The target is the anti-sigma factor antagonist from Ectothiorhodospiraceae, possibly a single domain of it.

Target sequence: MPLTTSYSDEDGELIIRISGQFDFGLHRDFRDAYRNATGVRRFVVDLADTEYMDSSALGMLLLLREHAESHSSQVELRNVSGELERILRIANFHQLFPMRN

Starting nanobody (numbered sequentially, not by an antibody scheme): QVQLQESGGGLVQAGGSLRLSCAASGRTSIINVMGWFRQAPGKEREFVAAVFWSSDFRYYADSVKGRFTISRDNAKNTVFLQMNSLKPEDTAVYYCAGDPKGVFYLGAESWDYWGKGTQVTVSS

Computed backbone of the complex, before any changes:
Amino acid sequence: MPLTTSYSDEDGELIIRISGQFDFGLHRDFRDAYRNATGVRRFVVDLADTEYMDSSALGMLLLLREHAESHSSQVELRNVSGELERILRIANFHQLFPMRN
Amino acid sequence: QVQLQESGGGLVQAGGSLRLSCAASGRTSIINVMGWFRQAPGKEREFVAAVFWSSDFRYYADSVKGRFTISRDNAKNTVFLQMNSLKPEDTAVYYCAGDPKGVFYLGAESWDYWGKGTQVTVSS
């Protein structure tokens, strides 16, 4: 499953976990994951199992941020490490998204 | 034990509406999330919508978003599925499901409690 979705009621978090390739091939599934939910305090993109991310993935994260702002929700990147963290920091995404472990 | 009983199914013309109900009884305090699944002939059971008893969180399958609304009445231990703008492809047996976890997943195999189902048939 390259994209899975779960919800934690205690924290009010919708968790979108990306496994393997985070690229344009996931664009529809990623959008549907967050637009199909209401009542979310925080959207979490969990990158623990993500092996690759390209510029389209960065764009998808920006679209999620725009969605969350229009719904008074937050967005967080979680379990970012290694090369992915370097890519995100070079793109200055650490200034746009909290990055948590 | 928890028992789930669906009602409100039937035959309706395309474009019409139906409201399904699911009454939970027994040890209902152990259930945190309630949802609806459906199964068309020859297909696997698929997720439709979910709601928690304790929060405003709602989640909808893409195929029903904007047409279906899940709601609940905590005092009656009942959840509802309002189905508007029905299409022939919505024809299925609709199942109520419940789960004790504070986290839910979309796969039917992740849900512990099931009703017997109610038939919804949408004619063209």

All structures and changes in binding described here were computed, and none was measured.

## Design 1

The nanobody substitutions S55N, G102D, F104I and Y105T were predicted to weaken binding. In the parent (the best design so far), S55 in CDR2 hydrogen-bonded to target D9. In CDR3, G102 and F104 paired backbone to backbone with target D9 and Y7, while F104 packed against Y7 and Y105 against S6. The variant could not be placed reliably, so its contacts were unknown. An aspartate beside the target's acidic D9 and E10 may have been repelled.

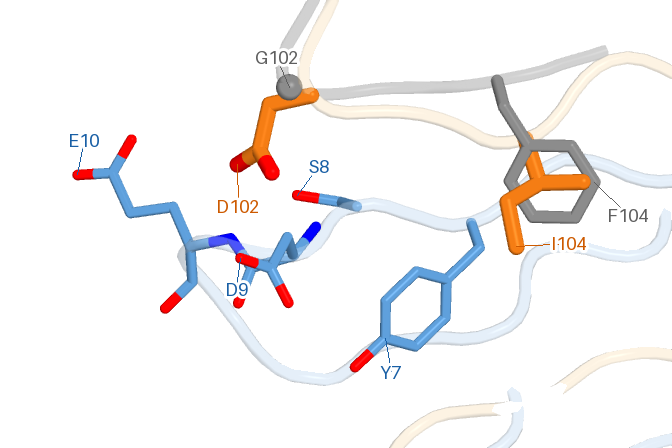
F104I and G102D, laid onto the parent's pose near target Y7, S8, D9 and E10, with old side chains gray, new ones orange and target residues blue. Only one of the repeated predictions is pictured each time, with dashes for its possible hydrogen bonds; only those that persist from model to model count as bonds in the text.

## Design 2

With F57L, R58K and G102Y, predicted binding was reduced. The parent's F57, in CDR2, lay against target Y7, L14, A37 and V40, and R58 made a backbone hydrogen bond with target T38. No dependable pose emerged. Lysine keeps both the backbone and the charge of arginine, so the smaller leucine on that largely hydrophobic patch was a likelier suspect, though G102Y could also have contributed.

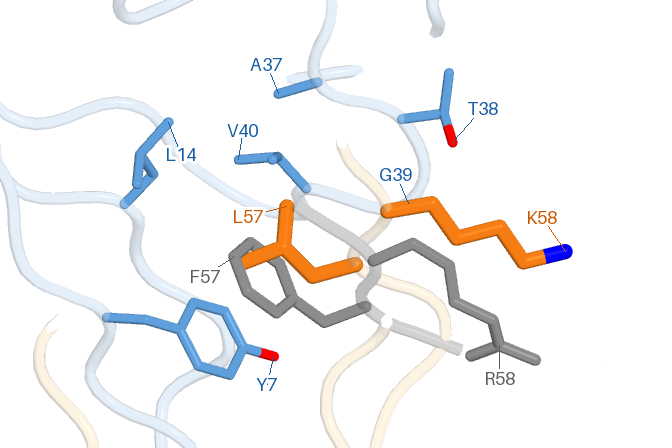
F57L and R58K near target Y7, L14, T38 and V40.

## Design 3

The combination of Y59D, G102T and V103I ranked worse. Nanobody Y59, in CDR2, had packed against target T5, L14, N36 and A37 and hydrogen-bonded to the backbone of A33, while V103 had rested on target S8. The new binding geometry was uncertain, but replacing a well-packed ring with a short, charged side chain was plausibly costly.

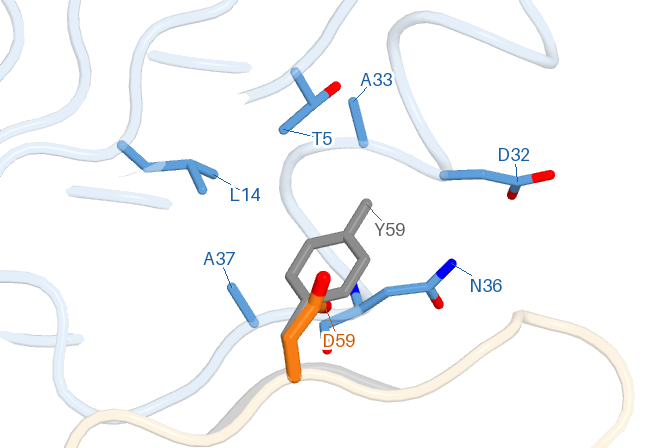
Y59D, laid onto the parent's pose near target T5, L14, A33 and N36.

## Design 4

For S54P, S55A, D56S and Y59R, the predicted effect was negative. Both parent serines had hydrogen-bonded to target D9, whereas D56 only grazed T38 and G39. Proline and alanine have no hydroxyl to offer a carboxylate, and arginine is a poor copy of the Y59 ring. With no trustworthy pose, these explanations could not be separated.

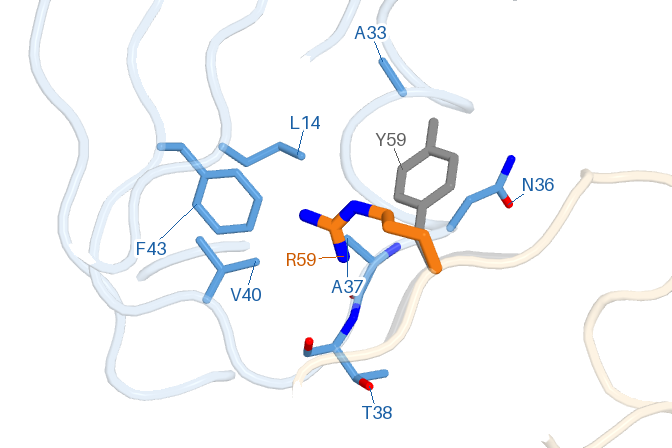
Y59R, laid onto the parent's pose near target L14, A33, N36 and A37.

## Design 5

Y59F alone was predicted to destabilize the complex. Phenylalanine kept the ring but lacked the hydroxyl, the likely donor to the backbone of target A33. The variant found no convincing placement, which suggested that tyrosine's polar tip mattered in this parent as well as its ring.

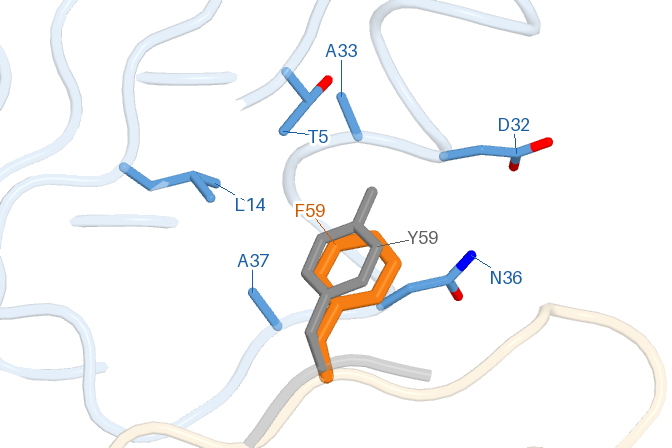
Y59F near target T5, L14, A33 and N36.

## Design 6

R58D, Y59V and F104V together reduced predicted binding. The valines replaced rings that had packed on target T5, L14, N36 and A37 (Y59) and on Y7 (F104), and probably could not reach as far. R58D also reversed a charge beside target T38. The pose was too uncertain to show which change mattered.

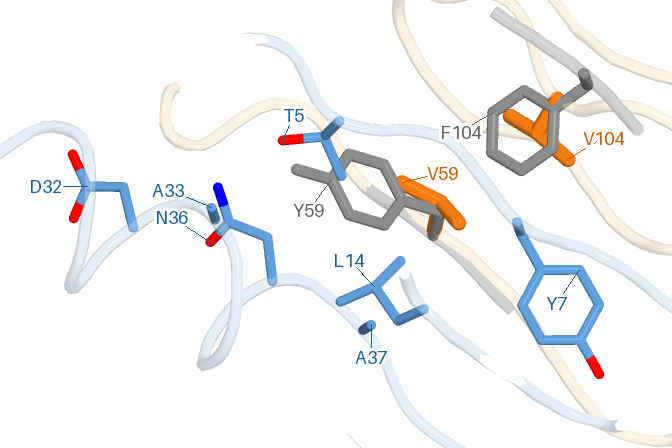
Y59V and F104V, laid onto the parent's pose near target T5, Y7, L14 and N36.

## Design 7

The variant carrying S54R, F57L and R58L ranked worse. Arginine at 54 might seem a natural partner for target D9, but it is far longer than the serine that already reached that carboxylate. Leucine again replaced the F57 ring next to target Y7, L14 and V40. The complex was not modelled reliably, leaving the cause open.

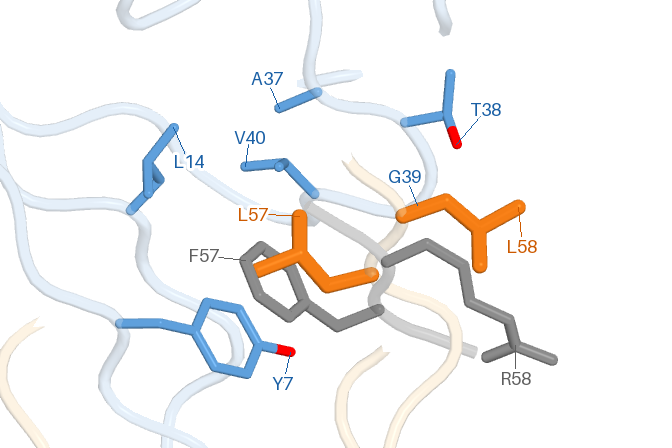
F57L and R58L near target Y7, L14, T38 and V40.

## Design 8

The single substitution F57Y was predicted to weaken binding. No clear pose was obtained, but the parent's ring had sat among target Y7, L14, A37 and V40. An added hydroxyl there may have been crowded, or buried without a hydrogen-bonding partner.

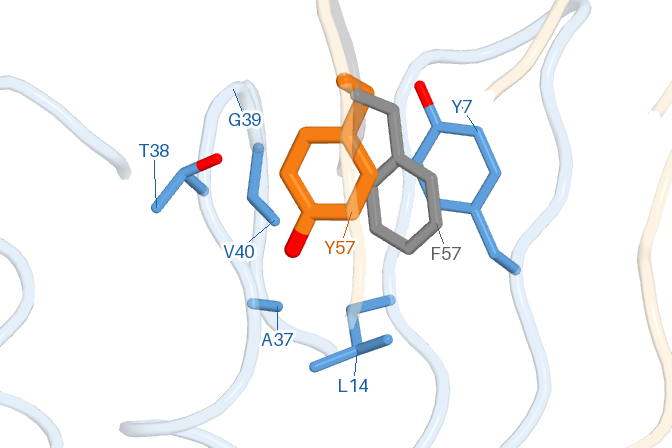
F57Y, laid onto the parent's pose near target Y7, L14, A37 and V40.

## Design 9

The predicted effect of F57I, R58Q, G102W and F104I was negative. Both phenylalanines that had packed on target Y7 became isoleucines, which are hydrophobic but lack a flat face. Residues 58 and 102 had bonded through their backbones to target T38 and D9. Lost aromatic packing was a reasonable guess, though the variant's placement was unresolved.

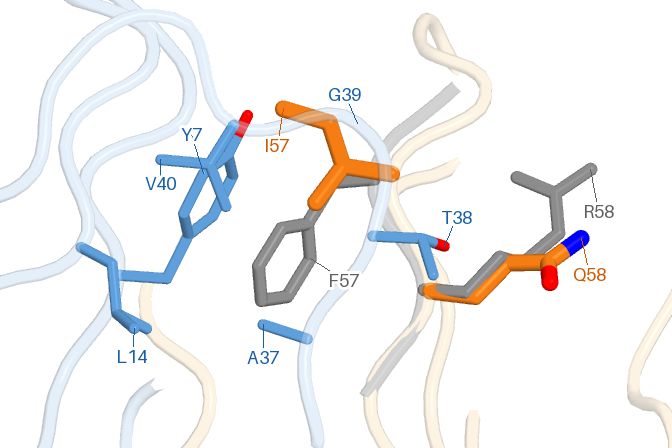
F57I and R58Q, laid onto the parent's pose near target Y7, L14, T38 and V40.

## Design 10

F52L, S54D, Y59L and F104A were predicted to destabilize the complex. In the parent, F52 of CDR2 had packed on target Y7 and D9. This variant removed that ring and those at 59 and 104, and put a carboxylate where S54 had bonded to the acidic D9. Any of these could have hurt, and there was no reliable pose to check.

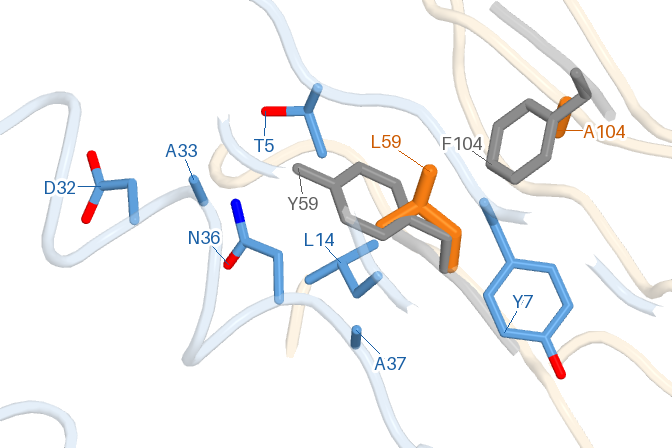
Y59L and F104A, laid onto the parent's pose near target T5, Y7, L14 and N36.

## Design 11

With G102R, V103I, Y105H and L106P, all in CDR3, predicted binding was greatly improved. R102 kept glycine's backbone hydrogen bond to target D9, and added a salt bridge to D9 and packing against D9 and E10. I103 and H105 packed on target S8 and S6, as their predecessors had. P106 brushed target T5, where leucine had made no lasting contact, and nanobody Y59 lost its packing on L14.

A long, positive side chain suits this acidic loop, and the earlier aspartate, tyrosine, threonine and tryptophan at 102 could not have formed that salt bridge. Arginine was thus the likeliest contributor, although it was never tested alone. This design became the parent.

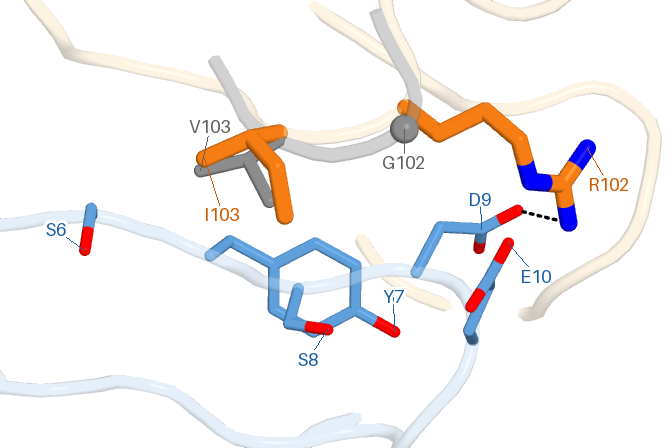
G102R and V103I near target S8, D9 and E10.

## Design 12

D112A, in CDR3, was predicted to strengthen binding. Neither side chain made steady contact with the target, and elsewhere framework K65 stopped packing on target R35. The contacts did not explain the gain. Removing a negative charge may have helped near an acidic surface, or altered the loop's shape. The substitution was carried forward.

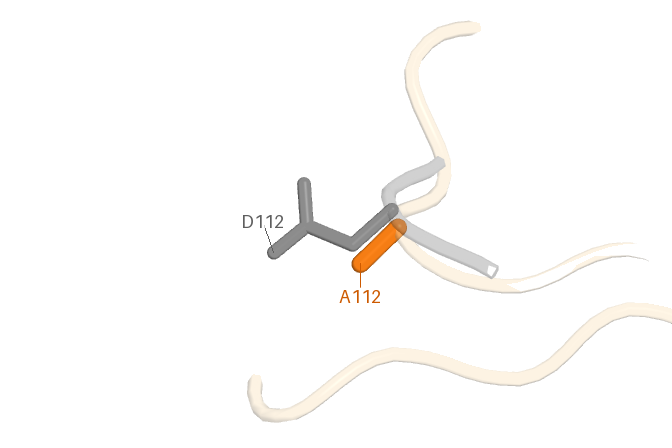
D112A, with no target residue close enough to be drawn.

## Design 13

Adding I31L and N32K in CDR1 and W111Y in CDR3 gave a design that ranked better. None of these positions touched the target consistently, before or after, so any benefit was presumably indirect, perhaps through loop support or added positive charge. All three passed into the new parent.

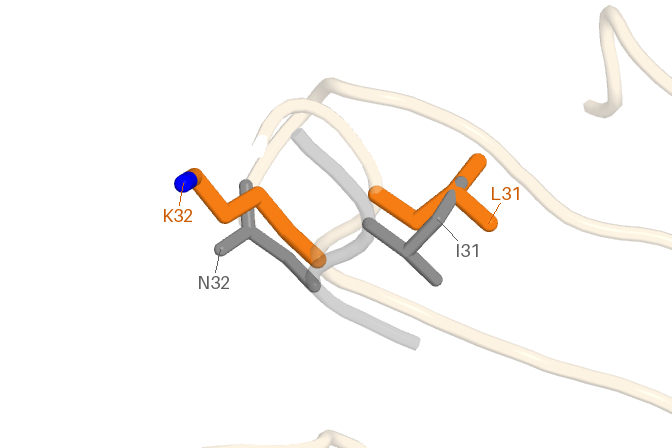
I31L and N32K, with no target residue close enough to be drawn.

## Design 14

Predicted binding was reduced by F52Y, S55T, R102K and P106V. Y52 still packed on target Y7 and D9, but T55 hydrogen-bonded to Y7 and only packed against D9. K102 formed its salt bridge with E10 instead of D9 and lost the backbone bond to D9. V106 no longer reached target T5, and I103 came off S8. The looser hold on D9 probably mattered, hinting that positive charge at 102 was not enough by itself.

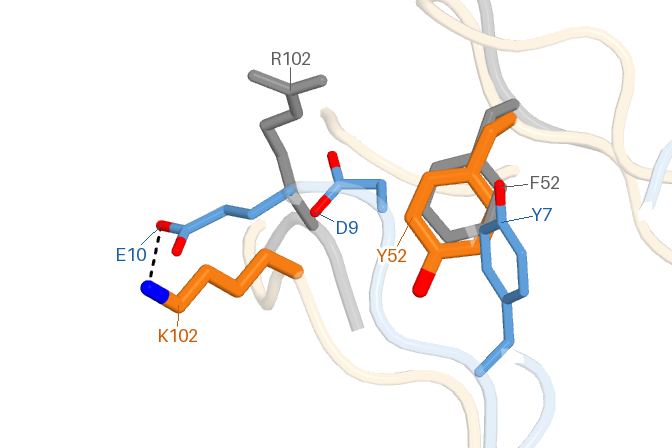
R102K and F52Y near target Y7, D9 and E10.

## Design 15

D56G, in CDR2, had a negative predicted effect. Aspartate had lightly touched target T38 and G39, glycine grazed only T38, and nanobody S55 gained a hydrogen bond to target Y7. These small shifts did not account for the result, though glycine may have made the loop too flexible.

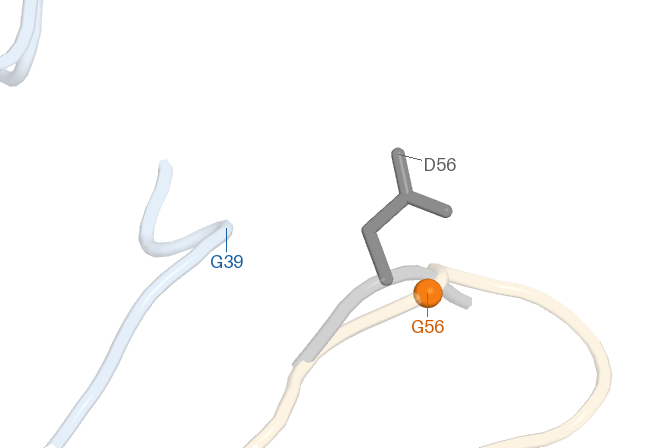
D56G near target G39.

## Design 16

V33A, R58T, H105T and Y111W were predicted to weaken binding. Nanobody positions 33 and 111 remained without steady target contacts. T58 kept the backbone bond to target T38 and added another hydrogen bond to it, but T105 only skimmed T5 and S6, where histidine had packed on S6. Nanobody F57 also lost its packing on L14, and F104 on Y7. The lost packing may have outweighed the extra bond.

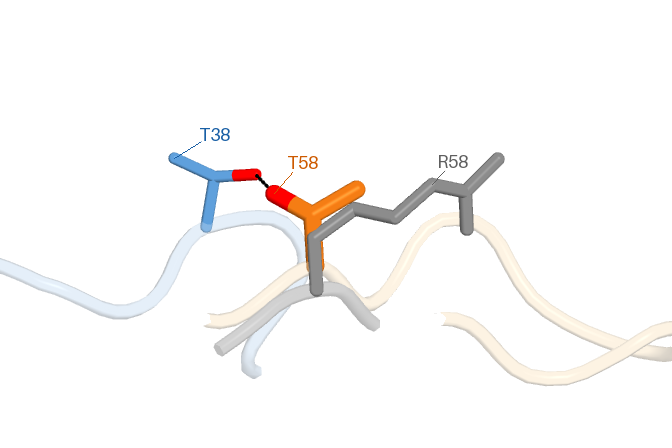
R58T near target T38.

## Design 17

Y59L on its own ranked far worse. Tyrosine had spanned target T5, N36 and A37, whereas leucine reached only N36 and A37, and nearby F57 lost contact with target L14. A salt bridge from framework D62 to target R35 and a hydrogen bond from H105 to the T5 backbone did not compensate. Tyrosine's bond to A33 was already absent in this parent, so its reach and shape probably mattered most here.

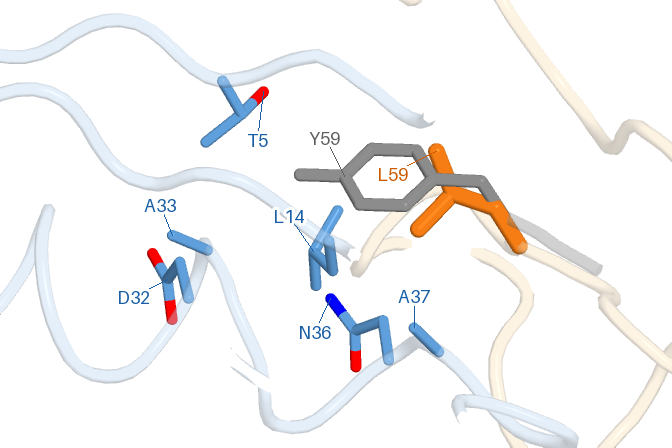
Y59L near target T5, L14, N36 and A37.

## What the predictions favor

The best overall was design 13, which ranked far better than the start and had a confidently modelled interface. It carried I31L, N32K, G102R, V103I, Y105H, L106P, W111Y and D112A.

Final sequence: QVQLQESGGGLVQAGGSLRLSCAASGRTSILKVMGWFRQAPGKEREFVAAVFWSSDFRYYADSVKGRFTISRDNAKNTVFLQMNSLKPEDTAVYYCAGDPKRIFHPGAESYAYWGKGTQVTVSS

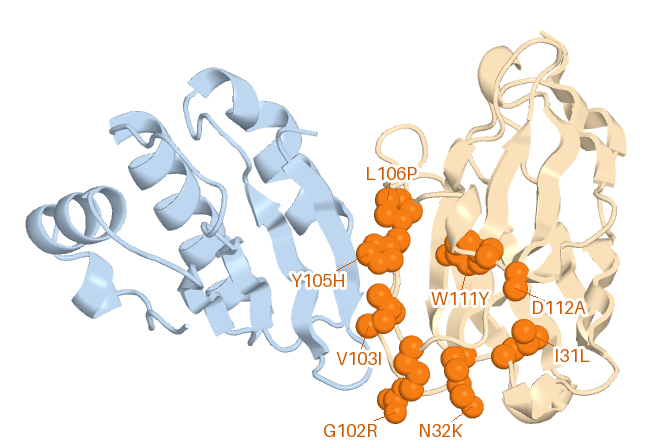
The whole final complex, with the target pale blue, the nanobody pale orange and side chains that differ from the start as orange spheres.

Along the target's S6 to E10 stretch, the predictions favor a CDR3 that pairs its backbone with Y7 and D9, with I103 against S8 and H105 against S6. Target D9 is best met by small hydroxyl side chains at 54 and 55 and by arginine at 102, although that preference is inferred from grouped substitutions.

Aromatic residues carry much of the packing: F52, F57 and F104 around target Y7, with F57 also covering L14 and V40, and Y59 bridging T5 to N36 and A37. Single substitutions support phenylalanine at 57 and tyrosine at 59 specifically. Backbone bonds from R58 to target T38 and from framework Y60 to N36 hold the other side, where D62 and K65 also meet N36.

The predictions argue against shrinking those rings, exchanging phenylalanine and tyrosine at 57 or 59, placing acidic groups beside target D9, and using glycine at 56. Positions outside the interface remain worth exploring, since substitutions there improved predicted binding without forming any steady contact.